Substitutions in a nanobody designed against a nucleotidyltransferase family protein

Target, a nucleotidyltransferase family protein: MNQSLENQLVTLIEADVWMLSILDIVRDLSLADCWIGAGFVRNKVWDVLHNINRTPLNDIDIIYFDRSKATKEQDLEIETQLKSLYPSLNWSVKNQARMHLRNGHTAYATCKEAISYWPETATAIAVQRSATHDIKCLAPYGLEDLFALLVQPTPDFDIAQYQERICTKAWNITWNLLAIKTGDHKNP

Starting nanobody (VHH), numbered sequentially along the chain: QVQLQESGGGLVQPGGSLRLSCAASGRIASNNLMSWFRQAPGKEREFVAVATQGNGYTFYADSVQGRFTVSRDDAKNTVYLQMNSLKPEDTAVYYCAILQVSPSGILLIYWGQGTQVTVSA

Predicted starting complex, target first:
Amino acid sequence: MNQSLENQLVTLIEADVWMLSILDIVRDLSLADCWIGAGFVRNKVWDVLHNINRTPLNDIDIIYFDRSKATKEQDLEIETQLKSLYPSLNWSVKNQARMHLRNGHTAYATCKEAISYWPETATAIAVQRSATHDIKCLAPYGLEDLFALLVQPTPDFDIAQYQERICTKAWNITWNLLAIKTGDHKNP
Amino acid sequence: QVQLQESGGGLVQPGGSLRLSCAASGRIASNNLMSWFRQAPGKEREFVAVATQGNGYTFYADSVQGRFTVSRDDAKNTVYLQMNSLKPEDTAVYYCAILQVSPSGILLIYWGQGTQVTVSA
């Protein structure tokens, strides 16, 4: 059943030459368990549902999982290479094998587990283009909140940090139909 | 103020069809989103379908994809949900919703009263 919304998301991405070009760049890095997440996917769906043109992204959030060289220096090297080749985009590269220490979590086993701790259910989404050109999706909490324009924290995310983040991001200025929950997430 | 009135619910056998309508009265902003939600007894309200106004996109929850079709008639300020191949699991109160922004920029969410759909052998 998640495959229906996932298939609908895939159809949106396959019709978007700009997104496909970025997915192809990232695929060609050949990083293990490698995805583009967060605003790359979230903002596309929000733009479509608001019937507006592509909004600018702050970052292209690349995540991958490789225990063999899990250092900040390796991630920065990949970012530098991407910036030199594609300077108009703000690349962020994070090996999720090292991010549990920064985030105060137990070690992750995969990127899917790592994104389950991201701040919002609508943000905890990532996509990749495979070597066979298939678009694949990670969505530990499903895609329903994203397509319903519901902004709420993931189950274990700290509420105070979430509230500060929503205030700072001010997403409702750009996407004015978003229903942003500020506290109790059990009642939409 | 916007008021929403759903109609078209009822009792139907599995495999049957129903067409829900939701007529809006009042001022509908040019930038709006029309959606269907449903709530079964003892469960949380869940997303069913959404229709954009200007670019013609529709999106459906996994449980209804391929069986339900959402459409809009903007001249009548009405959203429809064509429900085919109904299953007992579709039994719920169905709500339409309109999301829009007031002239002062405040998000307004309008809900209908709901219409009961019962799928029973």

All structures and binding effects are model predictions, and experiments might show otherwise.

(1) With p.Tyr57His, predicted affinity was much lower than for the starting design, the initial baseline. Tyr57 in CDR2 had rested against target helix residues Leu12 and Val48, whereas the variant could not be placed reliably. A smaller, more polar ring probably suited this hydrophobic patch poorly.

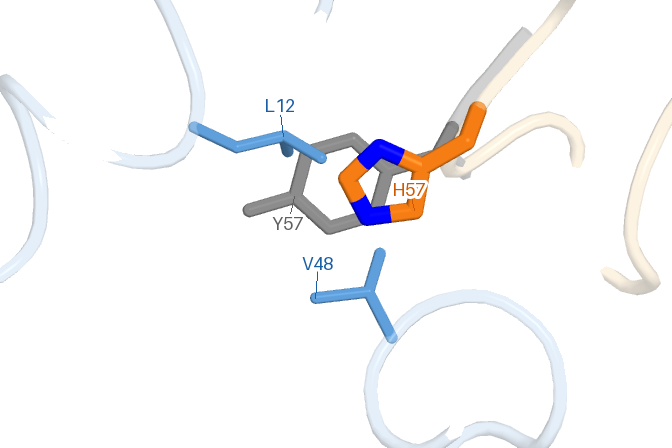
Binder p.Tyr57His beside target Leu12 and Val48, with the old side chain gray, the new one orange and target residues blue. Each close-up shows one of several predicted models, with close polar atoms joined by dashes; some don't hold up in repeat predictions, and the text doesn't count them.

(2) p.Asn31Asp + p.Phe59Tyr came out far behind in the prediction. Asn31 in CDR1 had only grazed target His50, while Phe59 in CDR2 had nestled among target Gln8, Leu12, Val48, Leu49 and Phe147. No dependable binding mode emerged, and the effects of the new charge and the new hydroxyl could not be separated.

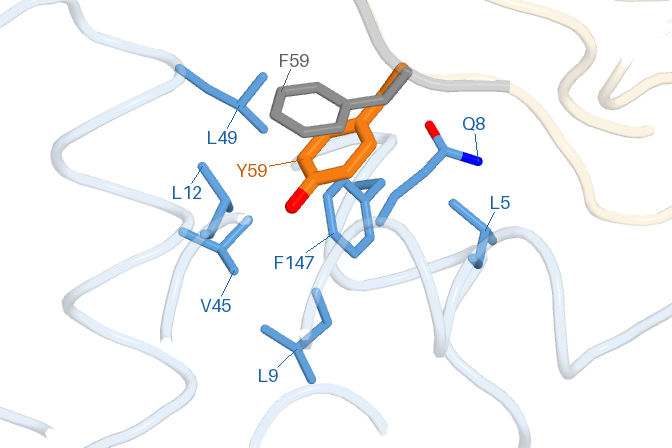
Binder p.Phe59Tyr, overlaid on the baseline pose, near target Gln8, Leu12, Leu49 and Phe147.

(3) The modelled interface improved with p.Asn31Lys + p.Leu107Ala, which became the baseline. The longer Lys31 lay against target His50 and Leu177. In CDR3, Ala107 kept contact with target Leu177 but gave up Ala179, which binder Ile109 now met. The backbone of binder Gln53 also gained a hydrogen bond to target Asn51. Either substitution could have driven the gain.

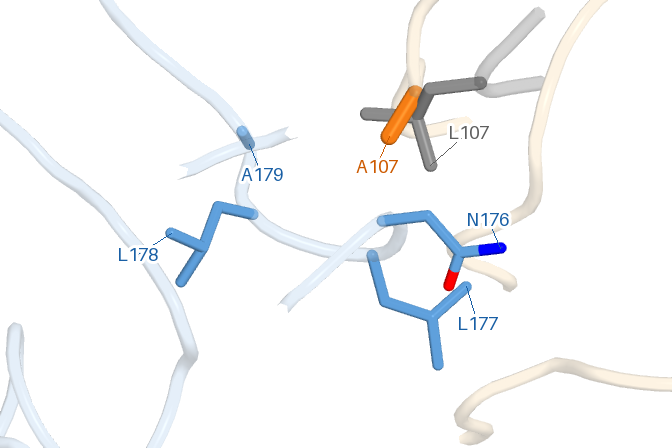
Binder p.Leu107Ala beside target Leu177 and Ala179.

(4) p.Gln53Ile was predicted to weaken binding greatly. Gln53 in CDR2 had bonded to target Asn51 through its backbone, so the contacts did not readily explain why the variant's position became uncertain. A β-branched side chain may have disturbed the loop's shape.

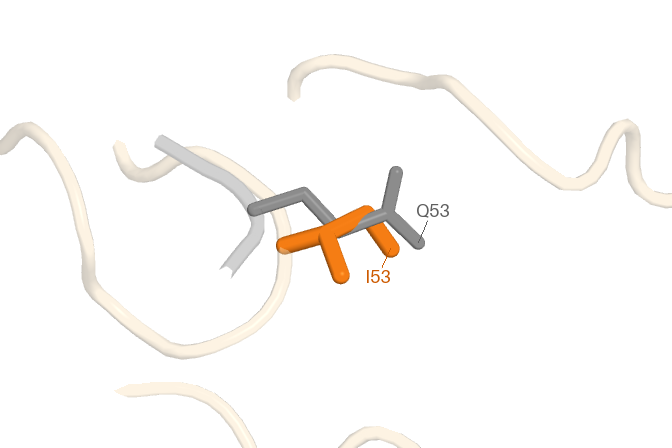
Binder p.Gln53Ile overlaid on the baseline pose, with no target residue near enough to draw.

(5) Predicted affinity was much higher with p.Val101Pro, and this variant became the baseline. Val101 in CDR3 had contacted target loop residue Asn176; proline reached Leu177 as well. The backbone of binder Gly105 gained a hydrogen bond to target Asn172, and framework Phe37 met target Leu150. Proline restricts the backbone and may have held CDR3 in a complementary shape.

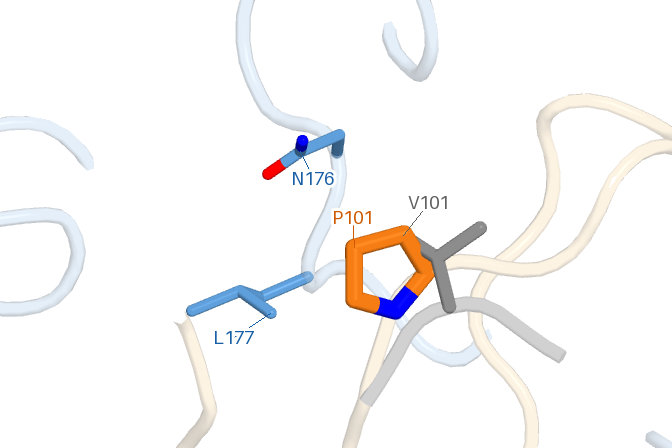
Binder p.Val101Pro beside target Asn176 and Leu177.

(6) The modelled interface deteriorated sharply with p.Tyr57Val + p.Thr58Tyr. Val57 lost target Leu12 and scarcely reached Val48, while Tyr58, like the threonine before it, only brushed target Gln8. Hydrogen bonds from binder Gln53 and Asn55 also disappeared. Together with variant 1, this suggested that position 57 needed a large aromatic side chain, although Tyr58 may have contributed.

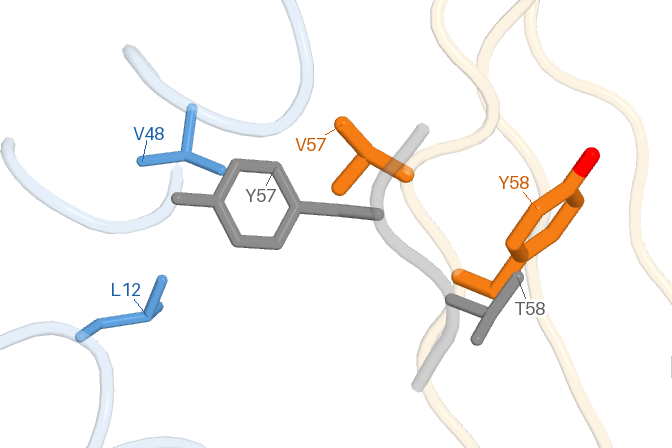
Binder p.Tyr57Val + p.Thr58Tyr near target Leu12 and Val48.

(7) p.Leu99Arg + p.Pro101Val fell far behind in the prediction. In CDR3, Arg99 traded leucine's contact with target Ala179 for hydrogen bonds to the backbone of target Ala148, Leu149 and Leu177. Restoring Val101, however, came with loss of the contacts gained in variant 5. Removal of proline may explain the decline, so arginine itself could not be judged.

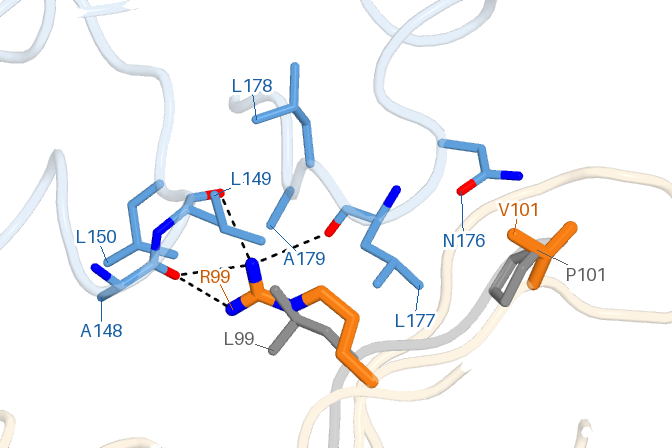
Binder p.Leu99Arg + p.Pro101Val near target Ala148, Leu149, Asn176 and Leu177.

(8) For p.Ala107His, predicted affinity was far lower. Ala107 had sat against target Leu177 and shared a backbone-to-backbone hydrogen bond with Leu178, but the variant found no reliable placement. A bulky, polar ring probably could not be accommodated where the two chains ran so close.

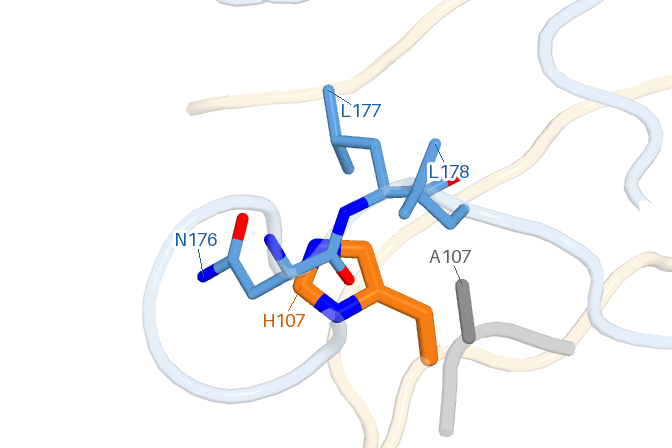
Binder p.Ala107His, overlaid on the baseline pose, beside target Leu177 and Leu178.

(9) p.Gly54Asn + p.Gly105Ser was predicted to weaken binding. Ser105 preserved the CDR3 backbone bond to target Asn172, while Asn54 in CDR2 lost glycine's faint contact with target Asn51. Binder Lys31, Gln53 and Asn55 lost hydrogen bonds to target His50, Asn51 and Val48, respectively. This hinted at a distorted CDR2, though neither substitution was tested alone.

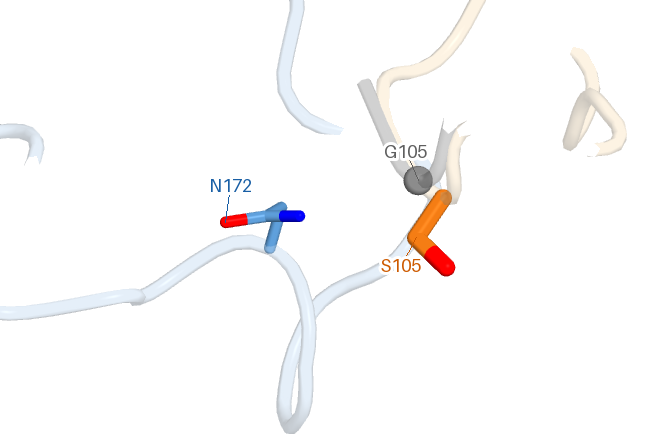
Binder p.Gly105Ser beside target Asn172.

(10) On its own, p.Phe59Tyr made the modelled interface deteriorate markedly. The ring still met target Gln8, Leu49 and Phe147 but no longer Leu12 or Val48. Burying a hydroxyl in this largely nonpolar pocket was probably costly, which could also account for variant 2.

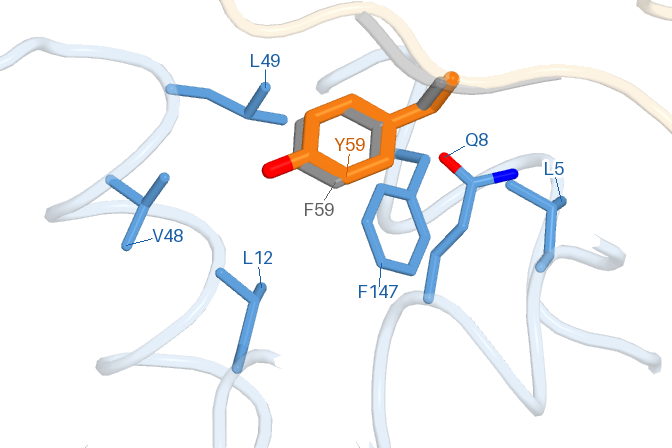
Binder p.Phe59Tyr among target Gln8, Leu12, Val48, Leu49 and Phe147.

(11) Predicted affinity was essentially unchanged by p.Ala107Gly, and the baseline kept alanine. Glycine retained the backbone bond with target Leu178 but lost the contact with Leu177, which binder Leu99 picked up. The backbone thus seemed to matter more here than the methyl group.

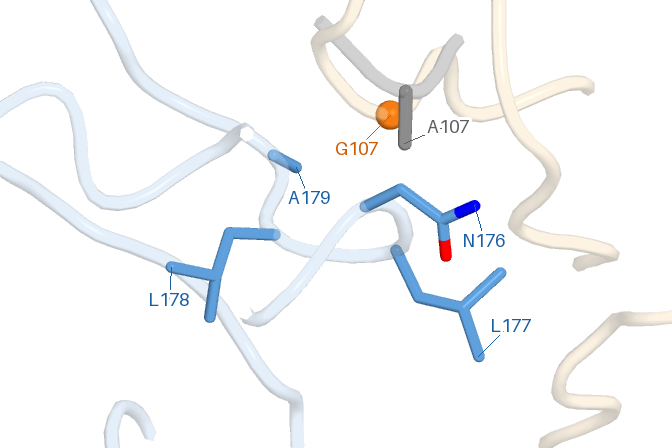
Binder p.Ala107Gly beside target Leu177 and Leu178.

(12) p.Asn32Met + p.Leu99Gly was predicted to weaken binding substantially. Met32 in CDR1 only skimmed target Leu177, as asparagine had, and Gly99 lost target Ala179. Framework Phe37 and Phe47 also parted from target Leu150 and Ala148, respectively. Removing the side chain at position 99 may have left a cavity, although a role for methionine was not excluded.

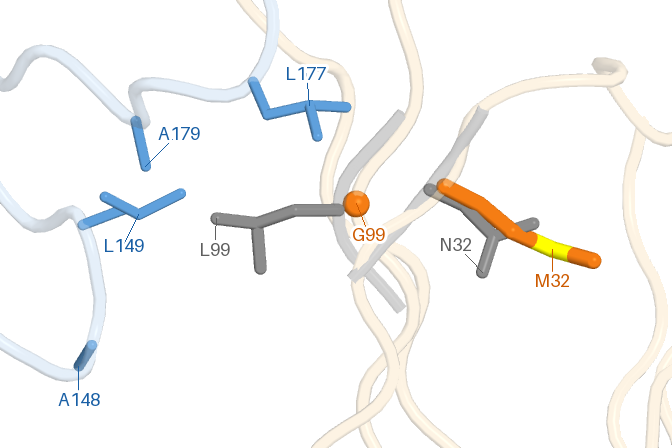
Binder p.Asn32Met + p.Leu99Gly near target Ala148, Leu149, Leu177 and Ala179.

(13) p.Ile106Leu came out about level in the prediction and was not retained. Ile106 in CDR3 had lightly touched target Asn172, Leu178, Ile180 and Asn187. Leucine sat more firmly on Asn172, but binder Phe37 lost target Leu150. This position apparently tolerated either isomer.

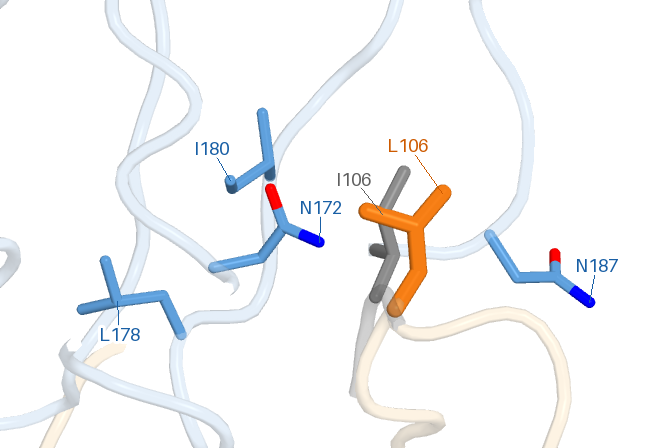
Binder p.Ile106Leu near target Asn172, Leu178, Ile180 and Asn187.

(14) Predicted affinity was higher with p.Leu99Gln, which joined the baseline. Glutamine kept leucine's contact with target Ala179 and added hydrogen bonds to the backbone of target Ala148, Leu149 and Leu177. Its amide probably satisfied main-chain groups that leucine could not. Arg99 had bonded to the same residues, but with a charge and without binder Pro101.

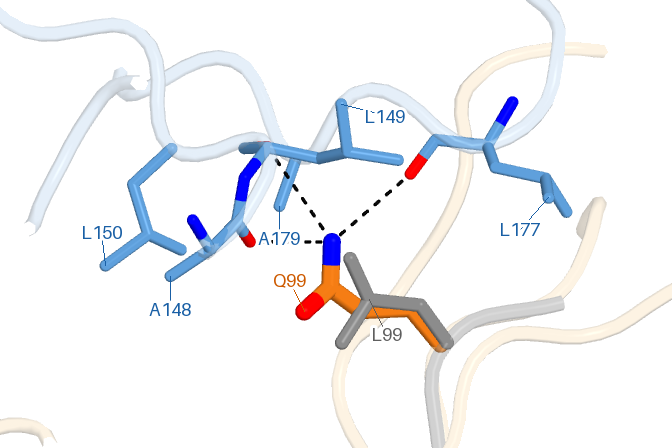
Binder p.Leu99Gln among target Ala148, Leu149, Leu177 and Ala179.

(15) p.Thr52Ser + p.Gly56Lys came out ahead in the prediction and became the baseline. In CDR2, Ser52 kept threonine's contact with target Leu49 and added a hydrogen bond to Asn51. Lys56 lay against that same target asparagine, where glycine had made no lasting contact. These gains apparently outweighed binder Asn55 losing its contacts with target Val48 and Asn51, but credit could not be assigned to either substitution.

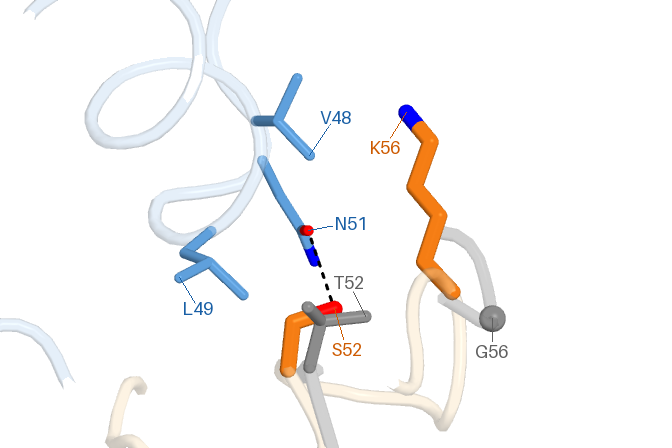
Binder p.Thr52Ser + p.Gly56Lys near target Val48, Leu49 and Asn51.

The best design carried p.Asn31Lys + p.Thr52Ser + p.Gly56Lys + p.Leu99Gln + p.Val101Pro + p.Leu107Ala. It came out far ahead of the starting nanobody in the prediction, with a confidently modelled interface.

Final sequence: QVQLQESGGGLVQPGGSLRLSCAASGRIASKNLMSWFRQAPGKEREFVAVASQGNKYTFYADSVQGRFTVSRDDAKNTVYLQMNSLKPEDTAVYYCAIQQPSPSGIALIYWGQGTQVTVSA

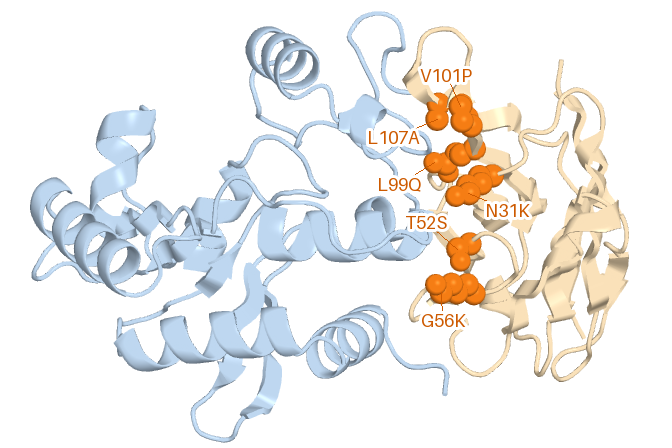
The final complex, with the target pale blue, the binder pale orange and side chains that differ from the start as orange spheres.

Overall, the predictions favored aromatic binder residues against the target's helical patch of Gln8, Leu12, Val48, Leu49 and Phe147: phenylalanine at position 59, with tyrosine beside it at 57. Framework Phe37, Phe47, Tyr60 and Asp62 extended the contact surface. Near target Asn51, the favored CDR2 combined a small hydrogen-bonding Ser52 with a long Lys56 and retained Gln53 and Gly54.

Against the target loop from Asn176 to Ala179, the predictions favored proline at binder position 101 and alanine or glycine at 107. At binder position 99 they favored a neutral amide able to reach the backbone of target Ala148, Leu149 and Leu177. They disfavored a hydroxyl on the ring at 59, histidine at 57 or 107, and isoleucine at 53. Valine at 57 and glycine at 99 were also suspect, although each was tested only alongside another substitution.